User: The target is shikimate kinase from Flavobacteriales, an enzyme of the pathway that leads to aromatic amino acids. Where does this 74-residue minibinder sit on it?

Target: MKIVLVGYMGSGKTTVGKELSKYLGFRFLDLDAYIEEKTGMKIAAIFKEKGELFFRKLEHQYLSEVLEKNSEIILSTGGGTPCYSGNMEVISRLTENVFYLRVSIPELVKRLSKEKEHRPLIAHIEEADLPEFFGKHLFERSPFYSLAAHTIASDGAPQDIALKIKSLLR

Starting binder: MLEGLSIEERVAKIAERFIRDPSLMGLVLDGEPDLSGLSPEQAAFVREAEAFVKEHADDPEVDYLYYFWREYMR

Predicted structure:
Amino acid sequence: MKIVLVGYMGSGKTTVGKELSKYLGFRFLDLDAYIEEKTGMKIAAIFKEKGELFFRKLEHQYLSEVLEKNSEIILSTGGGTPCYSGNMEVISRLTENVFYLRVSIPELVKRLSKEKEHRPLIAHIEEADLPEFFGKHLFERSPFYSLAAHTIASDGAPQDIALKIKSLLR
Amino acid sequence: MLEGLSIEERVAKIAERFIRDPSLMGLVLDGEPDLSGLSPEQAAFVREAEAFVKEHADDPEVDYLYYFWREYMR
């Protein structure tokens, strides 16, 4: 059984995925961490030295590899992974257990404002402007996330969300 | 536009523009930009910002823009 978590930054993919791993005993893997491990490069360095198109080719290659080589896995993708290279089609072909962790704009602002100074993307955005920024970015991405077989409201506690996902597995 | 500013101030101005117009990030950061279809103001910004990024590529402050870009695209 292969489980894939998709969603915007701050949706809780890592925390929910780790809780789900505890309940199922499956390996949890973050795709970005896997790419960094296999290449020996930080993703920011890949963007700087090789460019975005090169990164998207690596992402597609390693996404396919991880899902094909592992019979039992919980995979967290990057927020952009579903939006590029036909990756959602690849995911959906390999498993029906695809979960979009959807978080409301108010909850995203709440979660990400605490980390604002540590996140280059939002460090220079006034807190009052964050809802509009997240809304625009999420509007571009949500059509791809919505291709997931399941949409789960992820505003709550990670443990409860993981149990909900477990109840829906096939 | 960026003239007379410190490196830190230029990075902040570029990041601010990327927030308003995310389509310019790849043009500035991925190198060899295709300026066709841009307004004169957009093209002027991209030329100036790319030149700045190339000139200061080894300055850690400039790495902030690549982390910004990664986070947006990631």
């Amino acid at each position: 059984m292969k489980i894939v978590l998709v969603g915007y930054m701050g949706s809780g993919k890592t925390t929910v995925g780790k809780e789900l791993s505890k309940y199922l005993g499956f390996r949890f893997l973050d795709l970005d961490a896997y790419i960094e491990e296999k290449t020996g490069m930080k993703i920011a360095a890949i963007f700087k030295e090789k460019g975005e198109l090169f990164f998207r080719k690596l992402e597609h290659q390693y996404l396919s590899e991880v899902l094909e080589k592992n019979s039992e896995i919980i995979l967290s993708t990057g927020g952009g992974t579903p939006c590029y290279s036909g990756n959602m089609e690849v995911i959906s072909r390999l498993t029906e257990n695809v979960f979009y962790l959807r978080v409301s704009i108010p909850e995203l602002v709440k979660r990400l404002s605490k980390e604002k100074e540590h996140r280059p993307l939002i460090a220079h955005i006034e807190e009052a402007d964050l809802p509009e920024f997240f809304g625009k970015h999420l509007f571009e991405r949500s059509p791809f996330y919505s291709l997931a077989a399941h949409t789960i409201a992820s505003d709550g506690a990670p443990q409860d969300i993981a149990l909900k996902i477990k109840s829906l597995l096939r | 536009m960026l003239e007379g500013l410190s490196i830190e101030e230029r990075v902040a101005k570029i990041a601010e523009r990327f927030i308003r117009d995310p389509s310019l990030m790849g043009l500035v950061l991925d190198g060899e930009p295709d300026l066709s279809g841009l307004s004169p103001e957009q093209a002027a910004f991209v030329r100036e910002a790319e030149a700045f990024v190339k000139e200061h590529a080894d300055d850690p402050e400039v790495d902030y823009l690549y982390y910004f870009w990664r986070e947006y695209m990631r």

Reply: It lies mainly with its fourth helix against a site that includes the target's helical residues I43, A44, F47, K48 and E52, a loop stretch from R119 to I125, and a helix bearing F133, H137 and R141. The binder's tail reaches the target's D32, G79 and G80. Every structure here, and every gain, loss or lack of change, is a computed estimate rather than a measurement.

User: What happens with M73Q in the binder?

Reply: The candidate ranks lower than the start, which remains the running best. M73, at the end of helix 4, rests against the target's F47, E52 and Y84, while its backbone hydrogen-bonds to R56 and R141. The glutamine variant cannot be placed reliably, so its contacts are unknown. A polar amide probably suits those aromatic neighbours less well than methionine does.

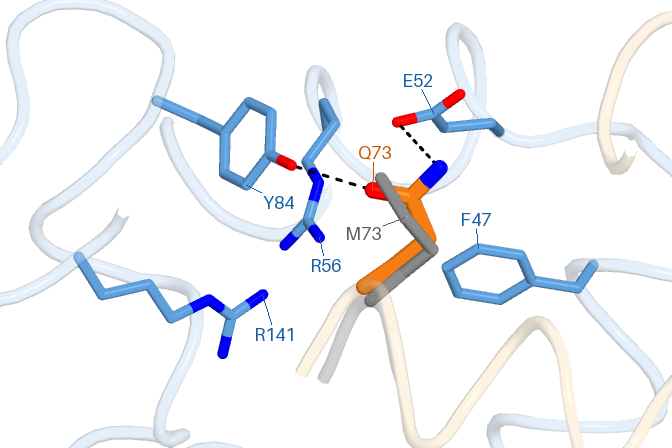
M73Q near the target's F47, E52, R56, Y84 and R141, with the old side chain gray, the new one orange and target residues blue. Each close-up shows one of several predicted models, with close polar atoms joined by dashes; the description keeps to bonds found in a majority of the models.

User: And A57H?

Reply: Predicted affinity rises, and this becomes the running best. Alanine, in a binder loop, holds the target's K48 only through a backbone hydrogen bond. Histidine keeps that bond and also lies against the lysine, which may explain the gain. Elsewhere, the backbone of binder R74 picks up a hydrogen bond to the target's R141.

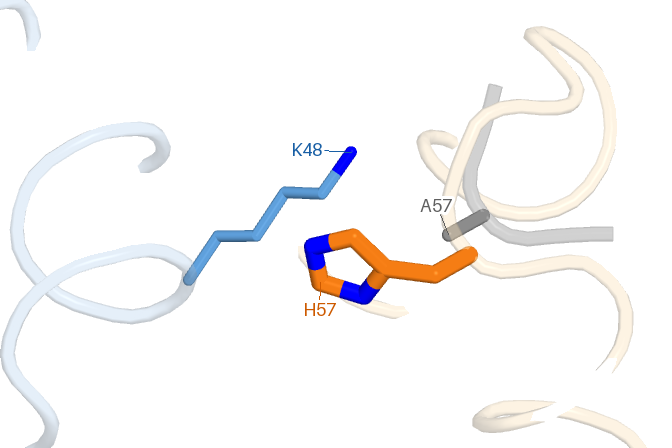
A57H beside the target's K48.

User: What does F68M do on top of that?

Reply: The modelled interface improves, so the substitution is carried forward. In helix 4, phenylalanine touches the target's P120, L121 and H124, whereas methionine keeps only P120 and L121. Binder I19 gains contact with L121 and binder E71 with P120, but binder A15 and I19 leave H124, and E71 loses its salt bridge to the target's R119. A flexible hydrophobic chain may fit this loop more comfortably, though such mixed changes do not settle the cause.

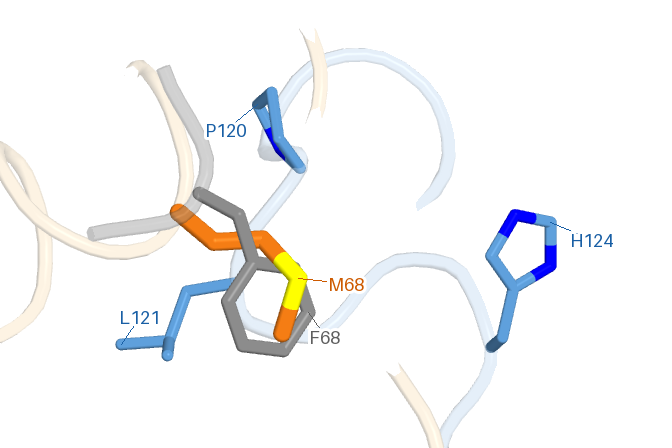
F68M with the target's P120, L121 and H124.

User: How does W69L fare?

Reply: It is far less likely to bind, by the model, and W69 stays. The tryptophan in helix 4 leans on the target's F47 and E52, and with leucine no dependable arrangement emerges. Leucine is hydrophobic too, so the breadth of the indole ring may be what counts.

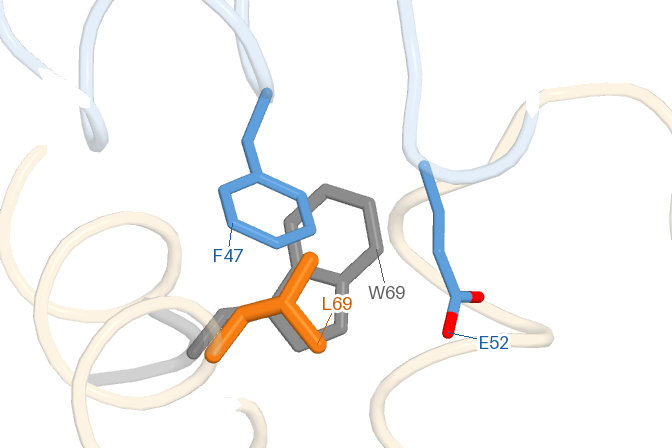
W69L next to the target's F47 and E52.

User: What about H57R?

Reply: Predicted affinity is about level, so the running best keeps histidine. Arginine preserves the backbone hydrogen bond and the packing with the target's K48, and adds a hydrogen bond to that residue's backbone. Since this brings no clear benefit, the useful feature seems to be a side chain long enough to lie against the lysine.

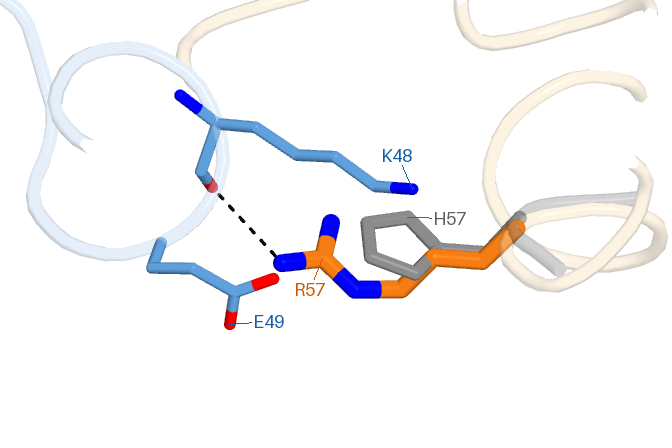
H57R alongside the target's K48 and E49.

User: And Y67W?

Reply: The candidate ranks about the same and is not adopted. Either ring reaches from helix 4 to the target's A44 and P120. The larger one finds no new partner, which suggests that extra aromatic surface has little to offer here.

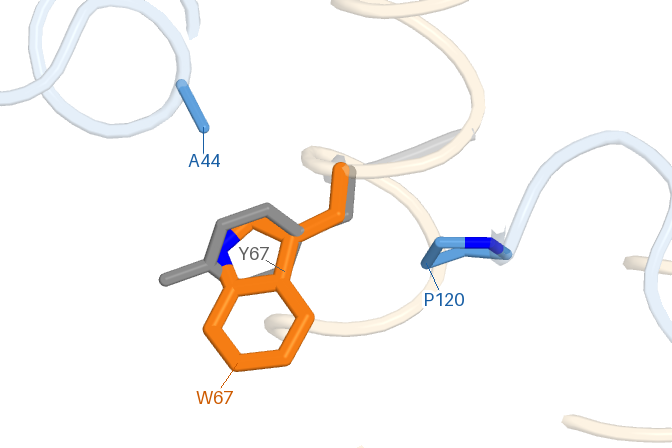
Y67W with the target's A44 and P120.

User: What comes of Y66L?

Reply: The modelled interface deteriorates sharply, so Y66 is retained. This helix 4 tyrosine lies against the target's K48, while the leucine variant's position is too uncertain to describe. An aromatic face can cradle a lysine's long chain and attract its charge, and leucine is plausibly a poor replacement for that.

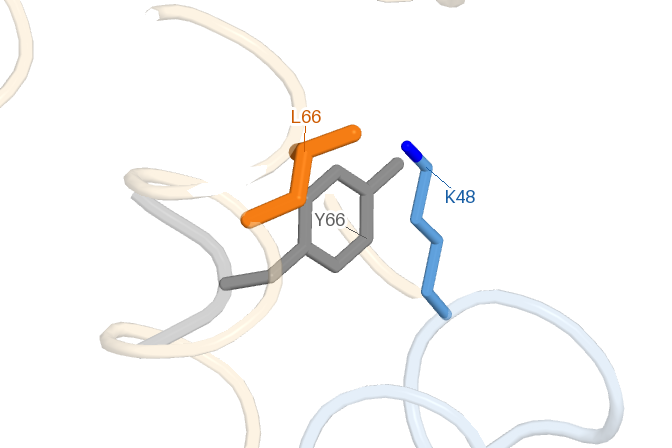
Y66L, laid onto the earlier design's pose, beside the target's K48.

User: How about E71F?

Reply: Predicted affinity falls steeply, and the running best is unchanged. Glutamate, in helix 4, nestles against the target's R119, P120 and L121 and hydrogen-bonds to the L121 backbone. Phenylalanine still touches R119 and L121 but cannot make that bond, a likely cause of the drop. Binder R74 also trades its backbone hydrogen bond with the target's R141 for one with G79.

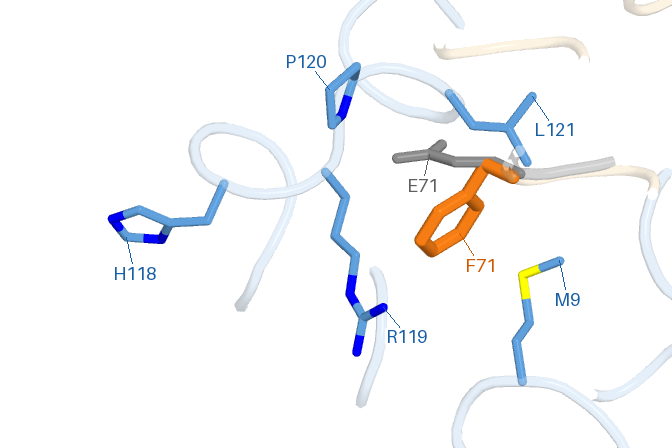
E71F among the target's M9, H118, R119, P120 and L121.

User: What does M68S do?

Reply: This candidate is expected to be a weaker binder, so methionine stays. Serine only grazes the target's P120 and L121, which methionine covers. Binder I19 also loses its contact with L121, and binder E71 its packing against the target's R119 and P120, although R74 in the tail gains a backbone bond to the target's G79. A small polar residue apparently leaves this hydrophobic patch underfilled.

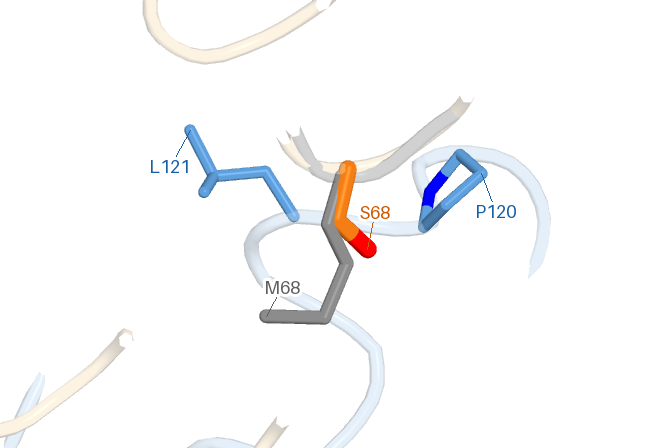
M68S facing the target's P120 and L121.

User: And Y64L?

Reply: The ranking hardly moves, and the running best keeps Y64. This helix 4 tyrosine touches the target's P120 and H124, hydrogen-bonding to H124 and to the P120 backbone. Leucine retains only the packing against P120. Elsewhere, binder A15 and R74 gain contacts while I19, E71 and M73 lose some. The tyrosine's hydrogen bonds seem either dispensable or offset by those shifts.

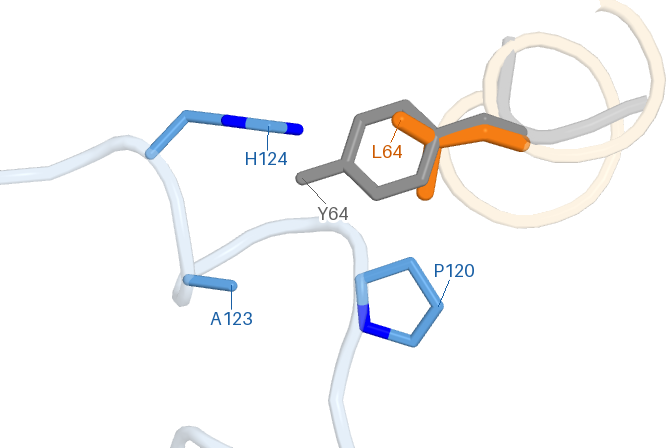
Y64L near the target's P120, A123 and H124.

User: What is the result for M68Q?

Reply: It ranks far lower and is set aside. Methionine's packing against the target's P120 and L121 gives way to a complex with no trustworthy placement. Glutamine is close to methionine in size, so, taken with serine and phenylalanine, this points to a need for hydrophobic character as well as reach.

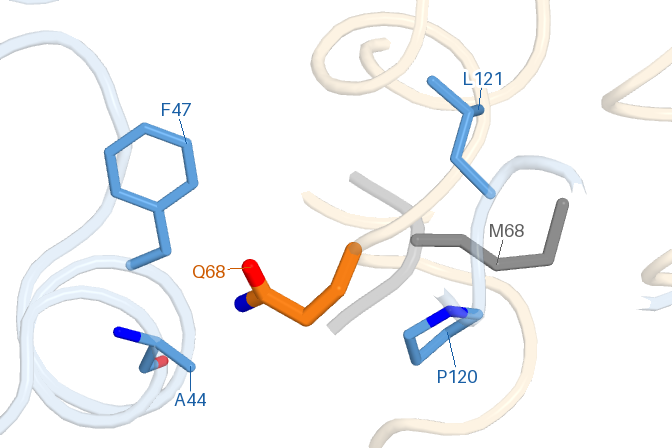
M68Q, laid onto the earlier design's pose, with the target's A44, F47, P120 and L121.

User: How does E71I compare?

Reply: By the model, binding becomes much less likely, and E71 remains. The variant has no reliable docked structure. Like phenylalanine, isoleucine cannot replace glutamate's hydrogen bond to the backbone of the target's L121, which supports the idea that this spot needs a polar partner.

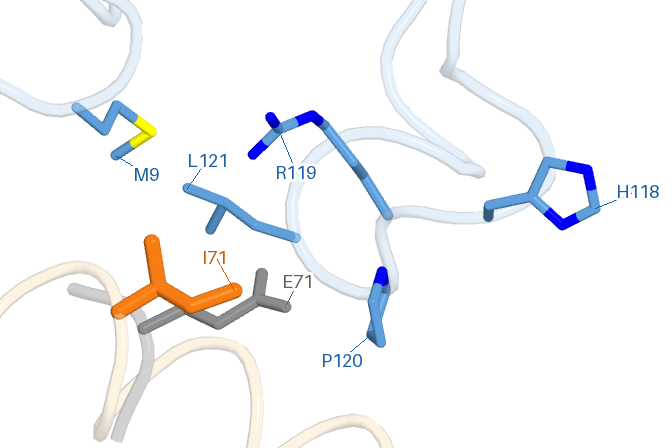
E71I by the target's M9 and H118 through L121.

User: What about D30R?

Reply: Predicted affinity falls, so the substitution is dropped. D30, in binder helix 2, hydrogen-bonds to the backbone of the target's E52, despite sitting near its like charge. Arginine forms a salt bridge with E52 instead. That looks attractive on charge alone, but it may not repay the lost backbone bond.

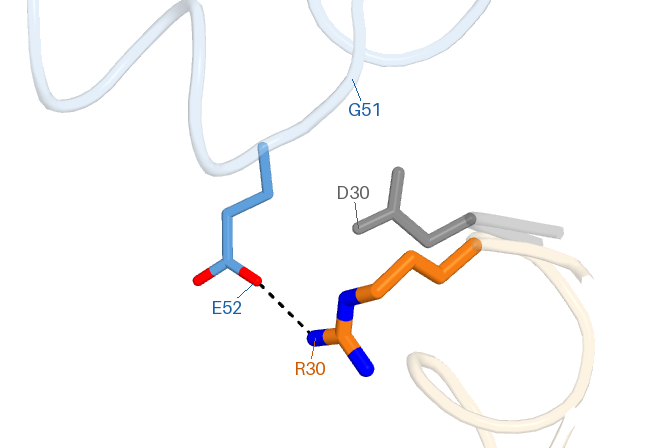
D30R beside the target's G51 and E52.

User: And Y67E?

Reply: The candidate is expected to be a stronger binder and becomes the running best. Glutamate touches the target's A44 and P120, just as tyrosine does. Binder A15 gains contact with the target's H124, while binder E71 loses it with P120. These contacts do not explain the gain, though together with the tryptophan result it suggests that no ring is needed here.

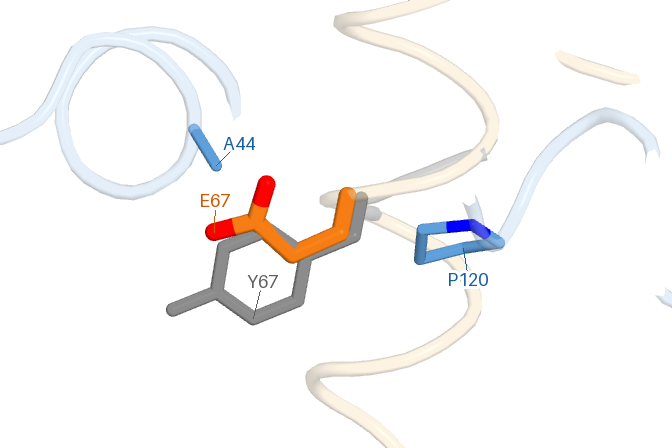
Y67E near the target's A44 and P120.

User: What happens with E71S?

Reply: The modelled interface deteriorates, so glutamate is kept. Serine still touches the target's L121 but gives up both the hydrogen bond to its backbone and the contact with R119. Binder M68 also slips off L121. Serine is polar but probably too short to do glutamate's job.

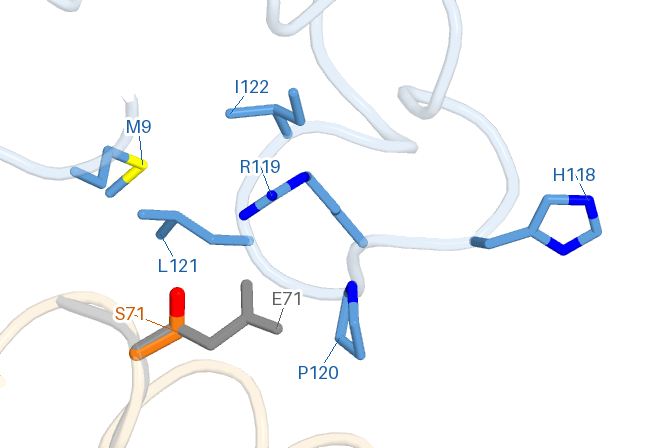
E71S with the target's M9 and H118 through I122.

User: How does R70E fare?

Reply: It ranks higher and takes over as the running best. Arginine in helix 4 rests on the target's I43 and A44, and glutamate adds F47. Binder E71 also recovers its salt bridge with the target's R119. In exchange, binder A15, E67 and R74 lose their links to the target's H124, A44 and R141, respectively. The new glutamate has no salt bridge of its own, so the benefit may come from how the helix settles.

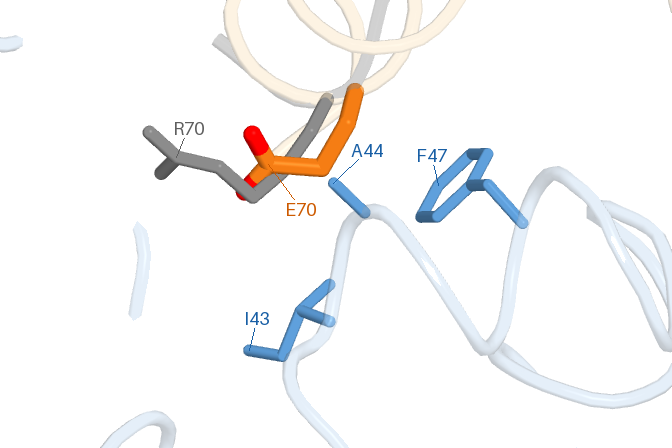
R70E against the target's I43, A44 and F47.

User: And R74A?

Reply: Predicted affinity is essentially unchanged, and R74 stays. The binder's terminal arginine touches the target's D32 and I43 and forms a salt bridge with D32, whereas alanine touches the target's F47 and F55. Both make backbone hydrogen bonds to the target's G79 and G80, so the main chain may matter more than the side chain here.

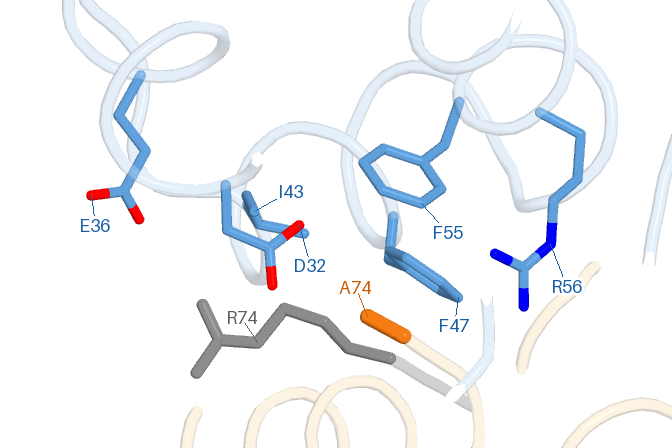
R74A amid the target's D32, E36, I43, F47, F55 and R56.

User: Which design is best overall?

Reply: The one carrying A57H+F68M+Y67E+R70E. It ranks far higher than the start, and its interface is predicted with confidence.

Final binder: MLEGLSIEERVAKIAERFIRDPSLMGLVLDGEPDLSGLSPEQAAFVREAEAFVKEHHDDPEVDYLYEMWEEYMR

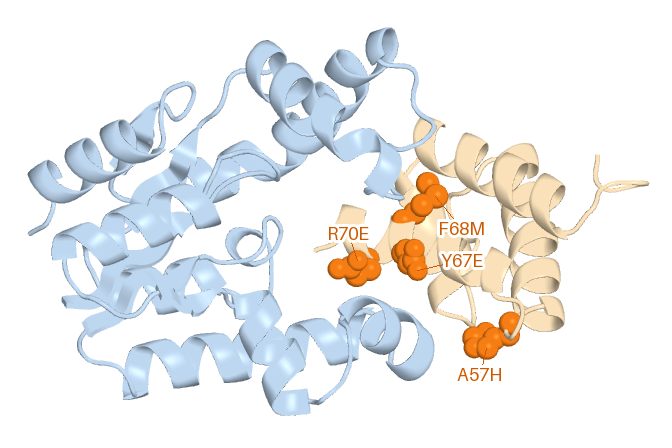
The whole final complex, with the target pale blue, the binder pale orange and the side chains that differ from the start as orange spheres.

User: What does this target want from a binder?

Reply: The predictions favor a helix that spans the target's F47 and K48 on one side and its R119 to L121 loop on the other. On the first side, they favor the binder's aromatic Y66 and W69, methionine at 73, and histidine or arginine at loop position 57. Facing the target's loop, they favor a flexible hydrophobic side chain at binder position 68 and a glutamate at 71 that reaches the L121 backbone. Glutamate is also preferred at 67 and 70, for less certain reasons.

Binder positions 64 and 74 tolerate leucine and alanine, respectively. Binder I19 and Y72 sit against the target's L121 and F133, but no candidate tests them. The predictions argue against leucine at 66 or 69, polar residues at 68 or 73, hydrophobic or short side chains at 71, and exchanging the hydrogen bond made by D30 for an arginine salt bridge.